# Mutations in a nanobody against a DUF3024 protein

The target is a DUF3024 domain-containing protein from Pseudomonadota. Its site spans strands and loops, where acidic side chains surround a tryptophan and an isoleucine.

Target sequence: MKWTNWILIQVDRLLPARRITIVEADTPPQKLPRRNLVLAREDNEDWAVAFRCPCGCGKRLELLLIEEANPNWSINISKEGKPTLHPSVWLKGGCKSHFWLRNGKIIWV

Starting nanobody: QLQLVESGGGLVQAGGSMRLSCAASRNISLFEVGWHRQAPGKQRELVAKIYRTDTKYADSVKGRFTISRDNTKNTVYLQMNSLKVEDTAVYYCAAKVWGQTTRYWGQGTQVTVSS

In silico complex, binder last:
């Protein structure tokens, strides 16, 4: 982990919890917010969620929410709009980040 | 789990036309859906596939077969024109999530082309 990424992770702990925006689509948009997540929901189906990797590398992460996908995730959104993902996110390439998202906060493994 | 039900098969004379339907049990907008066929004693082969608006065809059916989808009915179609005896096979609908490998299969529908 680069020294600059370590700083970004420490700063992130001081920032507000991440929130989620829902778009009417089967795919999240290409342009993403800096920290918040975008959930693609259409026809009462949660299709996918997208966000930038919390390590600071800027990589777009797109996680499929449908049970037919492998891997797939589930998402829960609090009344305040704070997302929780299950299970953890573990990137096998690139920055190799491994984290949980719980109530809008990143918990590093 | 995703279920696929094929319909529309039967007997047709060579040179004729037939339309197969594949009804899915859920919205399939993120799925690649395809038709495969298996003639007696032969291996199953891809006939046509569609993902969103992108289509691909086996060389043996190009210009004669058209794959299309109706997302409002969760249904994918195979229009078969200028049928040949060689097109006789069981036709299977298959679907997978785009970019993944696990396929879900229908039960198949028999297409028989007589001369």
């Amino acid at each position: 982990m680069k020294w600059t990424n370590w700083i970004l992770i420490q700063v992130d702990r001081l920032l507000p919890a991440r929130r989620i925006t829902i778009v009417e689509a089967d795919t999240p948009p290409q342009k993403l917010p800096r920290r918040n997540l975008v959930l693609a929901r259409e026809d009462n189906e949660d299709w996918a969620v997208a966000f930038r990797c919390p390590c600071g590398c800027g990589k777009r992460l797109e996680l499929l929410l449908i049970e037919e996908a492998n891997p797939n995730w589930s998402i829960n959104i609090s009344k305040e709009g704070k997302p929780t993902l299950h299970p953890s996110v573990w990137l096998k390439g690139g920055c190799k980040s491994h984290f949980w998202l719980r109530n809008g906060k990143i918990i590093w493994v | 789990q995703l279920q696929l039900v094929e319909s529309g098969g039967g007997l047709v004379q060579a040179g004729g036309s037939m339309r197969l339907s594949c009804a899915a049990s859920r919205n399939i907008s993120l799925f690649e859906v395809g038709w495969h066929r298996q003639a007696p004693g032969k291996q199953r082969e891809l006939v046509a596939k569609i993902y969103r608006t992108d289509t691909k065809y086996a060389d043996s059916v190009k210009g004669r077969f058209t794959i299309s989808r109706d997302n409002t009915k969760n249904t994918v179609y195979l229009q078969m024109n200028s049928l040949k005896v060689e097109d006789t096979a069981v036709y299977y609908c298959a679907a997978k999530v785009w970019g993944q490998t696990t396929r879900y299969w229908g039960q198949g529908t028999q297409v028989t082309v007589s001369s």

Numbering is sequential along each chain and follows no antibody scheme. All structures and binding effects here are computed, not measured. Each step mutates the reference, meaning the best design so far.

## Step 1: F31R

Binder F31, in CDR1, rests against target I66 and E68. The predicted effect of arginine is negative. No reliable pose emerges, but the ring probably suits this partly nonpolar spot better than a charge.

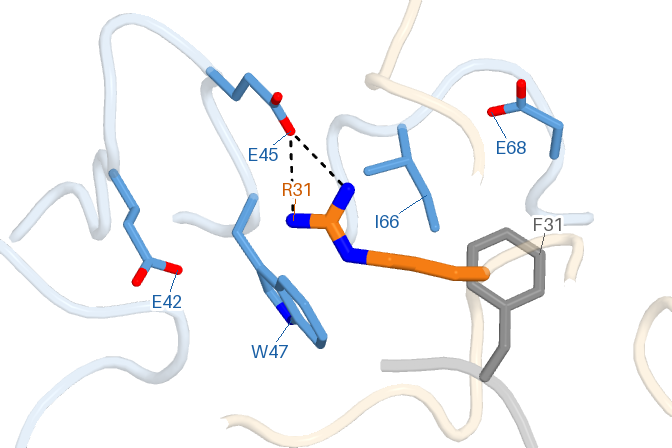
F31R near target I66 and E68, with the old side chain gray, the new one orange and target residues blue. Each close-up shows one of several predicted models, with close polar atoms joined by dashes; the text follows the consensus of the predictions, so the two can differ.

## Step 2: R26Q+N27Y+L30Y

In CDR1, binder R26 forms salt bridges with target E45 and E68, binder N27 hydrogen-bonds to target D43, and binder L30 touches target D26. All three contact target W47. The calculation disfavors the combination and cannot place it confidently. Lost charge pairing may contribute, though the mutations cannot be separated.

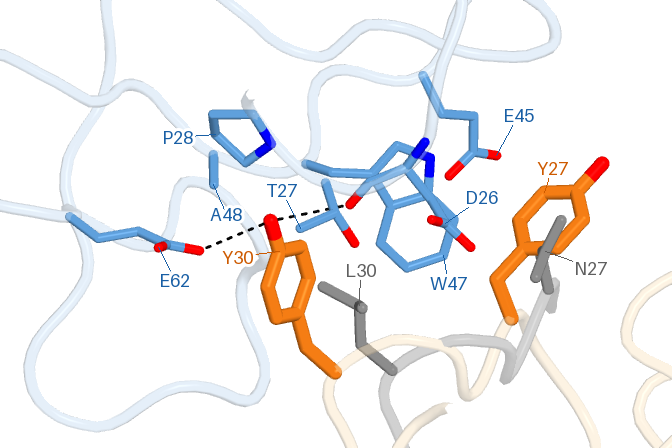
L30Y and N27Y near target D26, E45 and W47.

## Step 3: S29F

Binder S29, in CDR1, hydrogen-bonds to target D26. Phenylalanine has a negative predicted effect and leaves the pose uncertain. Its ring cannot make that bond and may be too bulky.

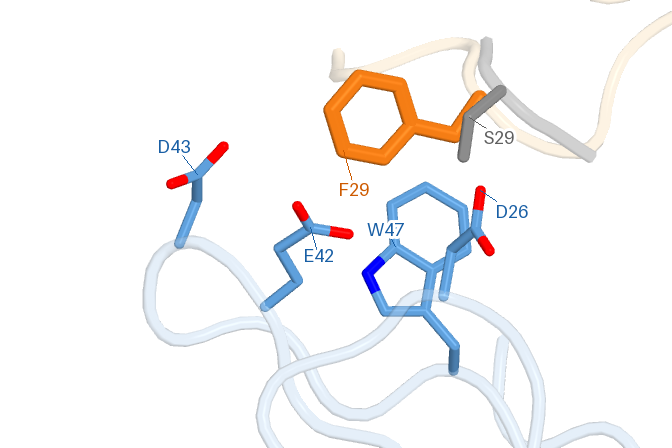
S29F beside target D26, D43 and W47.

## Step 4: R103L

Binder R103, in CDR3, has no stable contact with the target. Leucine is favored by the calculation and enters the reference. It makes no lasting contact either, so the contacts do not explain the gain.

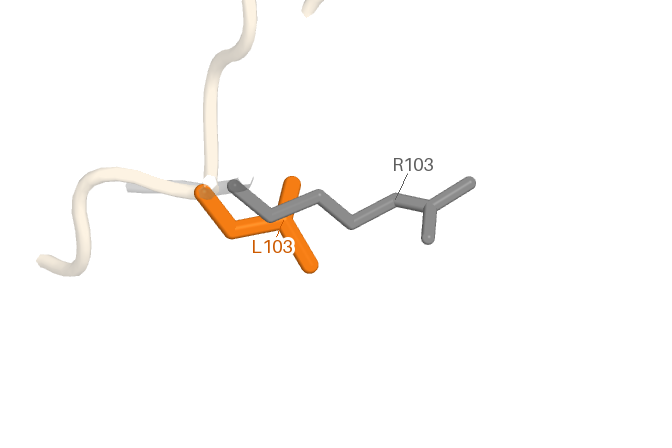
R103L, with no target residue close enough to draw.

## Step 5: N27Y

Binder N27 hydrogen-bonds to target D43 and lies against target W47. The predicted effect of tyrosine is strongly negative, with no dependable pose. A large, rigid ring probably fits poorly here.

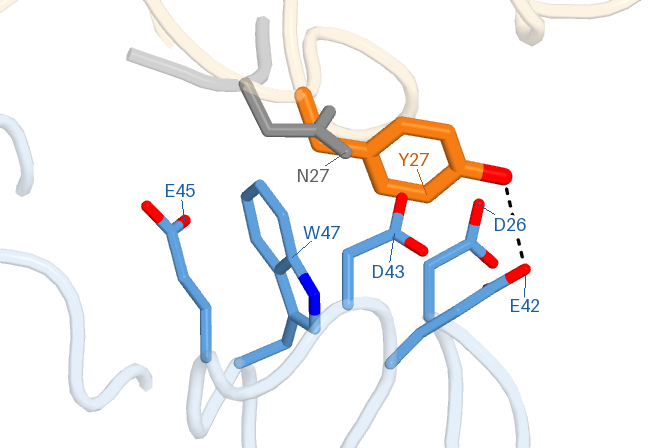
N27Y near target D43, E45 and W47.

## Step 6: K56D+W98Y

Neither binder K56 (CDR2) nor W98 (CDR3) touches the target consistently. The predicted effect is positive, and both mutations are carried forward. The new residues also lack steady contacts, and binder S29 loses a contact with target W47, so the interface offers no clear explanation.

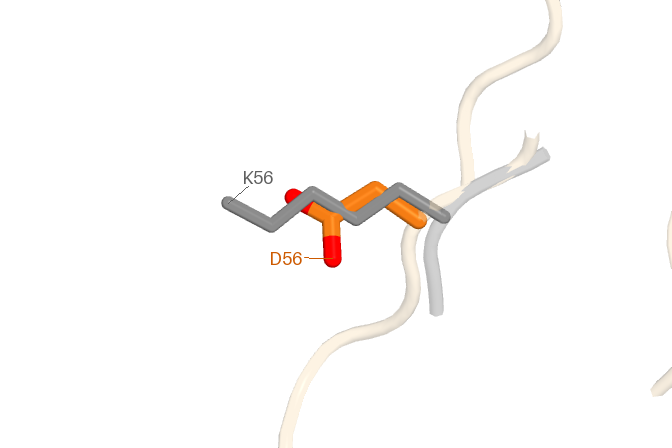
K56D, with no target residue within drawing distance.

## Step 7: F31N+R52H+Y104H

Binder F31 touches target I66 and E68, binder R52 (CDR2) forms a salt bridge with target D26, and binder Y104 (CDR3) leans on target E68. This set is strongly disfavored by the calculation and yields no trustworthy pose. Losing nonpolar packing and a charge pair together is a plausible cause.

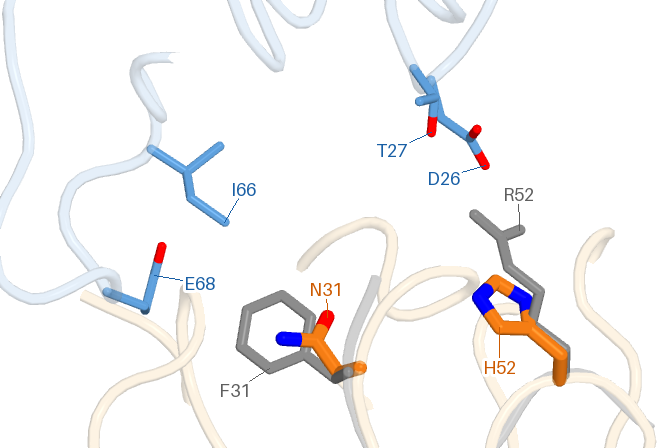
R52H and F31N, overlaid on the earlier design's pose, near target D26, T27, I66 and E68.

## Step 8: Q100P+Y104H

In CDR3, binder Q100 lies against target A69 and N70 and hydrogen-bonds to the latter's backbone, while binder Y104 contacts target E68. The pair has a strongly negative predicted effect, and its placement is uncertain. Proline lacks glutamine's amide side chain and may distort the loop, but histidine could also contribute.

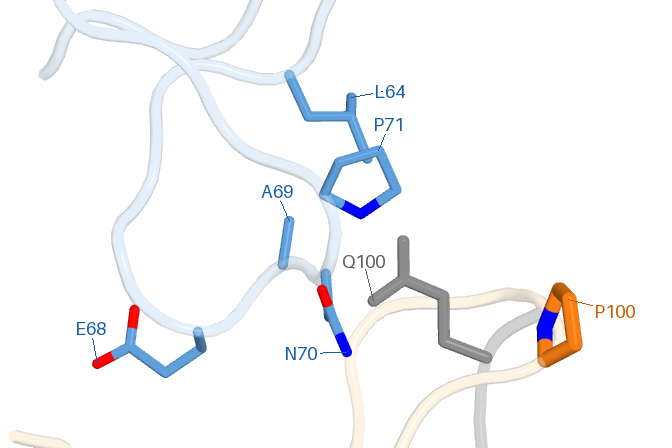
Q100P near target A69, N70 and P71.

## Step 9: R26N

Binder R26 pairs with target E45 and E68 and touches target W47 and I66. The calculation strongly disfavors asparagine, finding no reliable pose. A short, neutral side chain presumably cannot bridge the two glutamates.

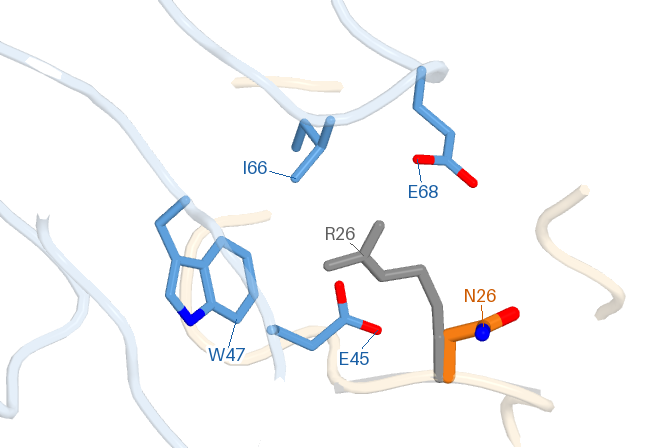
R26N, overlaid on the earlier design's pose, near target E45, W47, I66 and E68.

## Step 10: L30V

Binder L30 sits against target D26 and W47. The predicted effect of valine is about neutral, so the reference stands. Valine keeps both contacts, suggesting that a smaller aliphatic group can do the same job.

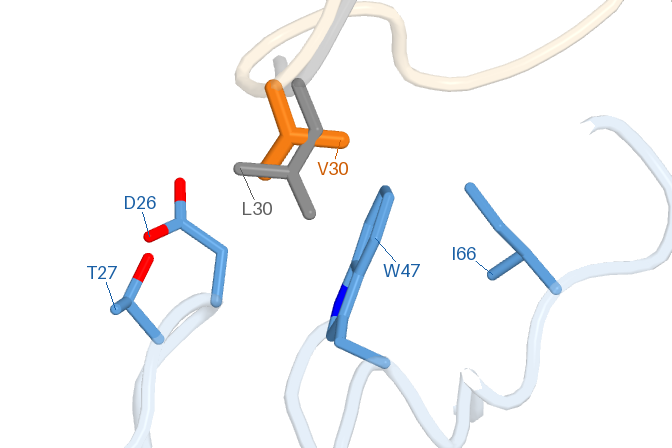
L30V beside target D26, W47 and I66.

## Step 11: N27M+I28L+S29T

Binder N27 hydrogen-bonds to target D43 and touches target W47, binder I28 has no steady partner, and binder S29 hydrogen-bonds to target D26. The combination is favored by the calculation and becomes the reference.

Packing replaces both hydrogen bonds: binder M27 meets target D43 and W47, and binder T29 meets target D26 and W47. Binder L28 remains without a partner. Binder L30 trades target D26 for I66, and binder R26 leaves target W47. Better coverage of the tryptophan may explain the gain, though no single mutation can be credited.

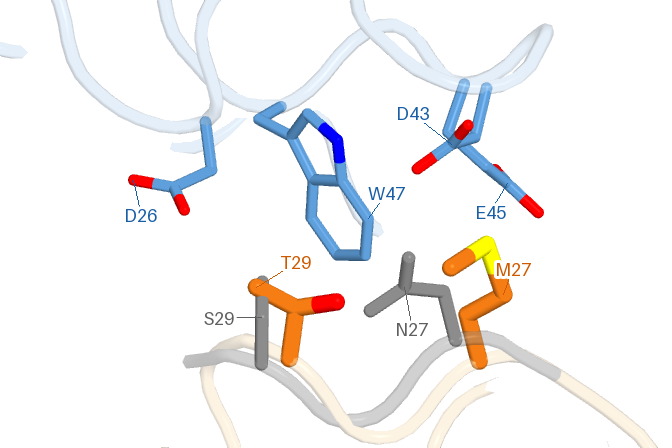
N27M and S29T near target D26, D43 and W47.

## Step 12: M27V+Y104W

Binder M27 contacts target D43 and W47, and binder Y104 contacts target E68. The calculation shows essentially no preference, and neither mutation is kept. Binder V27 touches target E45 and W47, binder W104 stays on target E68, and binder L30 loses target I66. The replacements seem to offer comparable packing.

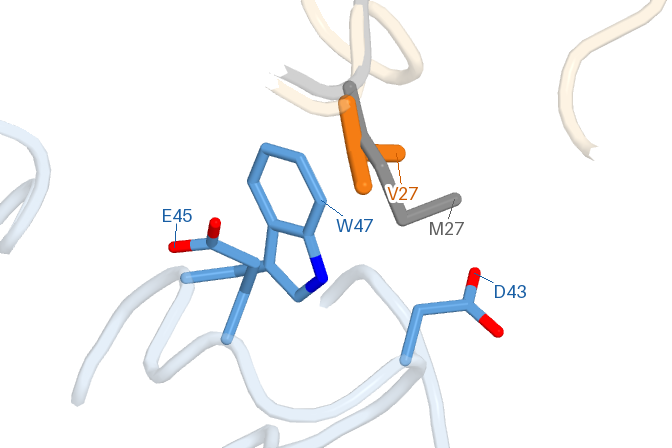
M27V near target D43, E45 and W47.

## Step 13: R26K+F31W+V97I

Binder R26 bridges target E45 and E68, binder F31 touches target I66 and E68, and binder V97 (CDR3) touches target E68 and A69. The predicted effect is strongly negative, without a credible pose. Each mutation preserves chemical class, so reach and shape probably matter at one or more of these positions.

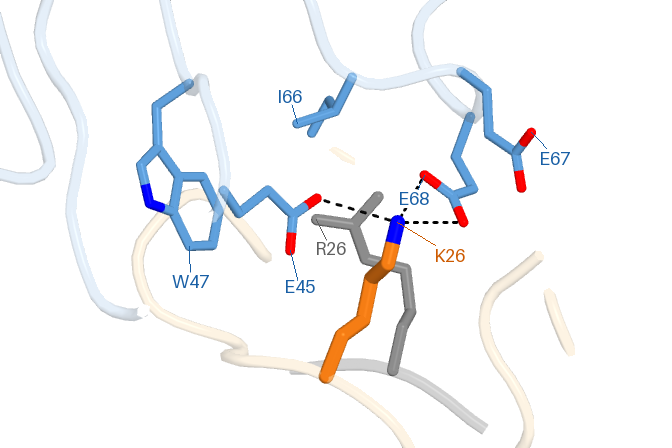
R26K near target E45, I66 and E68.

## Step 14: M27N+L30Y+L103E

Binder M27 lies against target D43 and W47, binder L30 against target W47 and I66, and binder L103 has no stable contact. The calculation disfavors this set.

Binder N27 hydrogen-bonds to target D26 and touches target W47. Binder Y30 spreads over target T27, W47, A48, E62 and L64, hydrogen-bonding to the glutamate. However, binder R52 loses its salt bridge, and binder T29 exchanges packing on target W47 for a hydrogen bond to target D26. These losses, or added negative charge against an acidic site, may outweigh the new contacts.

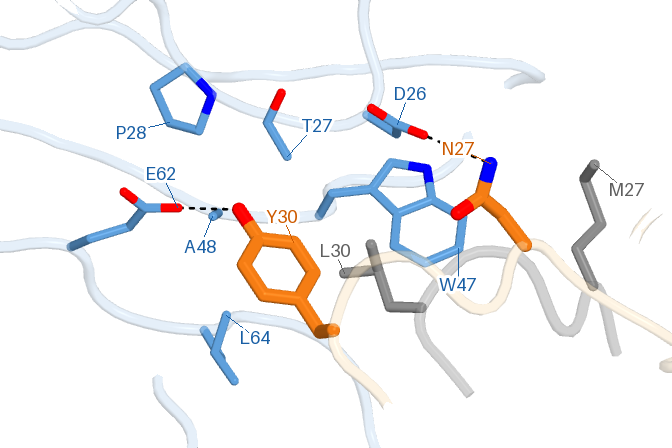
L30Y and M27N near target D26, W47, E62 and L64.

## Step 15: M27K

Binder M27 rests on target D43 and W47. For lysine, the predicted effect is strongly negative. It forms salt bridges with target E42 and D43 and still touches target W47, while binder T29 leaves that ring to hydrogen-bond with target D26. The contacts do not readily explain so large a loss; the salt bridges may fail to repay the cost of desolvating lysine.

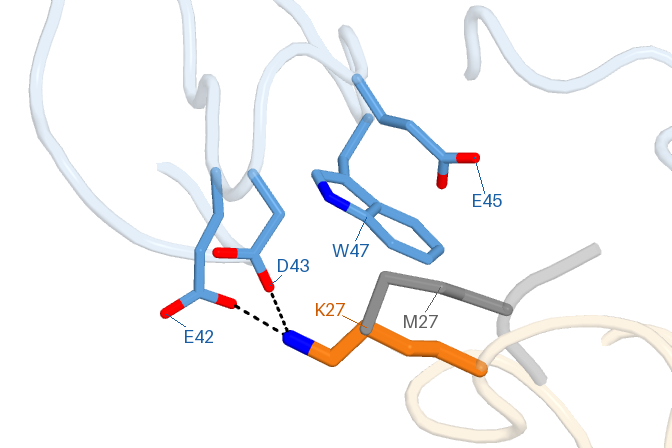
M27K near target E42, D43 and W47.

## Step 16: L30R

Binder L30 contacts target W47 and I66. Arginine has a positive predicted effect and joins the reference. It keeps both contacts, touches target D26 and hydrogen-bonds to its backbone, and forms a salt bridge with target E62. Binder R26 shifts from target I66 to W47, and binder V97 gains target I66. Arginine's aliphatic stem likely stands in for leucine while its charged tip reaches new partners.

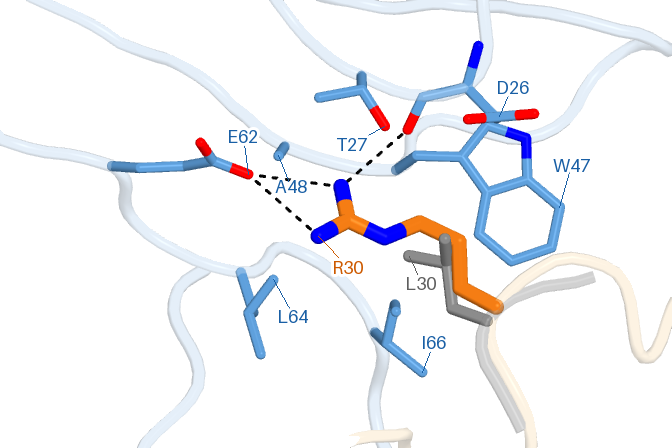
L30R among target D26, W47, E62 and I66.

## Step 17: Y104W

Binder Y104 now both lies against target E68 and hydrogen-bonds to its backbone. Tryptophan is about neutral in the calculation, so tyrosine stays. The packing persists without the hydrogen bond, suggesting that the bond adds little or that the larger ring compensates.

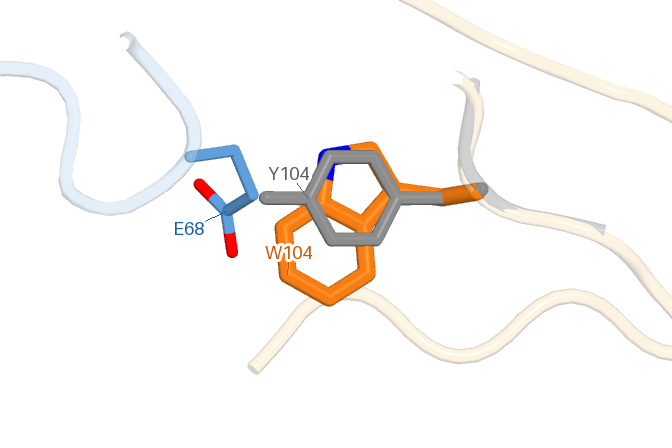
Y104W beside target E68.

## Step 18: R26N+V97T

Binder R26 pairs with target E45 and E68 and touches target W47, while binder V97 contacts target I66, E68 and A69. The pair is strongly disfavored by the calculation, and no convincing pose results. Given step 9, R26N could account for this alone, leaving the role of V97T unresolved.

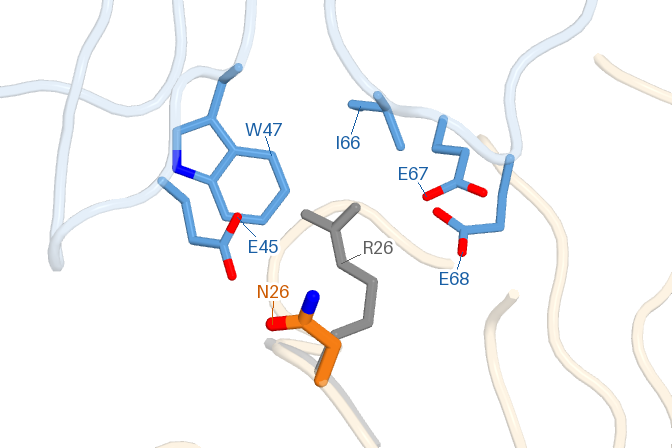
R26N, overlaid on the earlier design's pose, near target E45, W47 and E68.

## What the target wants from a binder

The best design is the reference from step 16, which the calculation strongly favors over the start. It carries N27M+I28L+S29T+L30R+K56D+W98Y+R103L.

Final sequence: QLQLVESGGGLVQAGGSMRLSCAASRMLTRFEVGWHRQAPGKQRELVAKIYRTDTDYADSVKGRFTISRDNTKNTVYLQMNSLKVEDTAVYYCAAKVYGQTTLYWGQGTQVTVSS

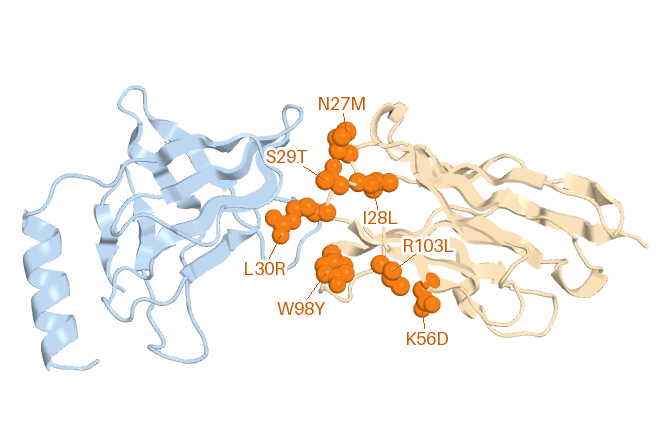
The final complex, with the target pale blue, the binder pale orange and side chains that differ from the start as orange spheres.

CDR1 carries much of this confidently predicted interface. The predictions favor arginine at binder position 26, pairing with target E45 and E68, and at position 30, reaching target E62. Around target W47, they favor uncharged, moderately sized side chains: methionine or possibly valine at binder position 27, together with threonine at 29.

The favored design also keeps binder F31 and V97 against target I66 and E68, binder R52 paired with target D26, and binder Q100 bonded to the backbone of target N70, although only F31 among these is tested alone. Tyrosine and tryptophan serve about equally at binder position 104. R103L and K56D+W98Y bring predicted gains without steady contacts.

The predictions disfavor asparagine at binder position 26, tyrosine or lysine at 27, phenylalanine at 29 and arginine at 31. Although the site is acidic, they favor positive charge only at particular positions, apparently where it reaches a carboxylate while preserving the nearby packing.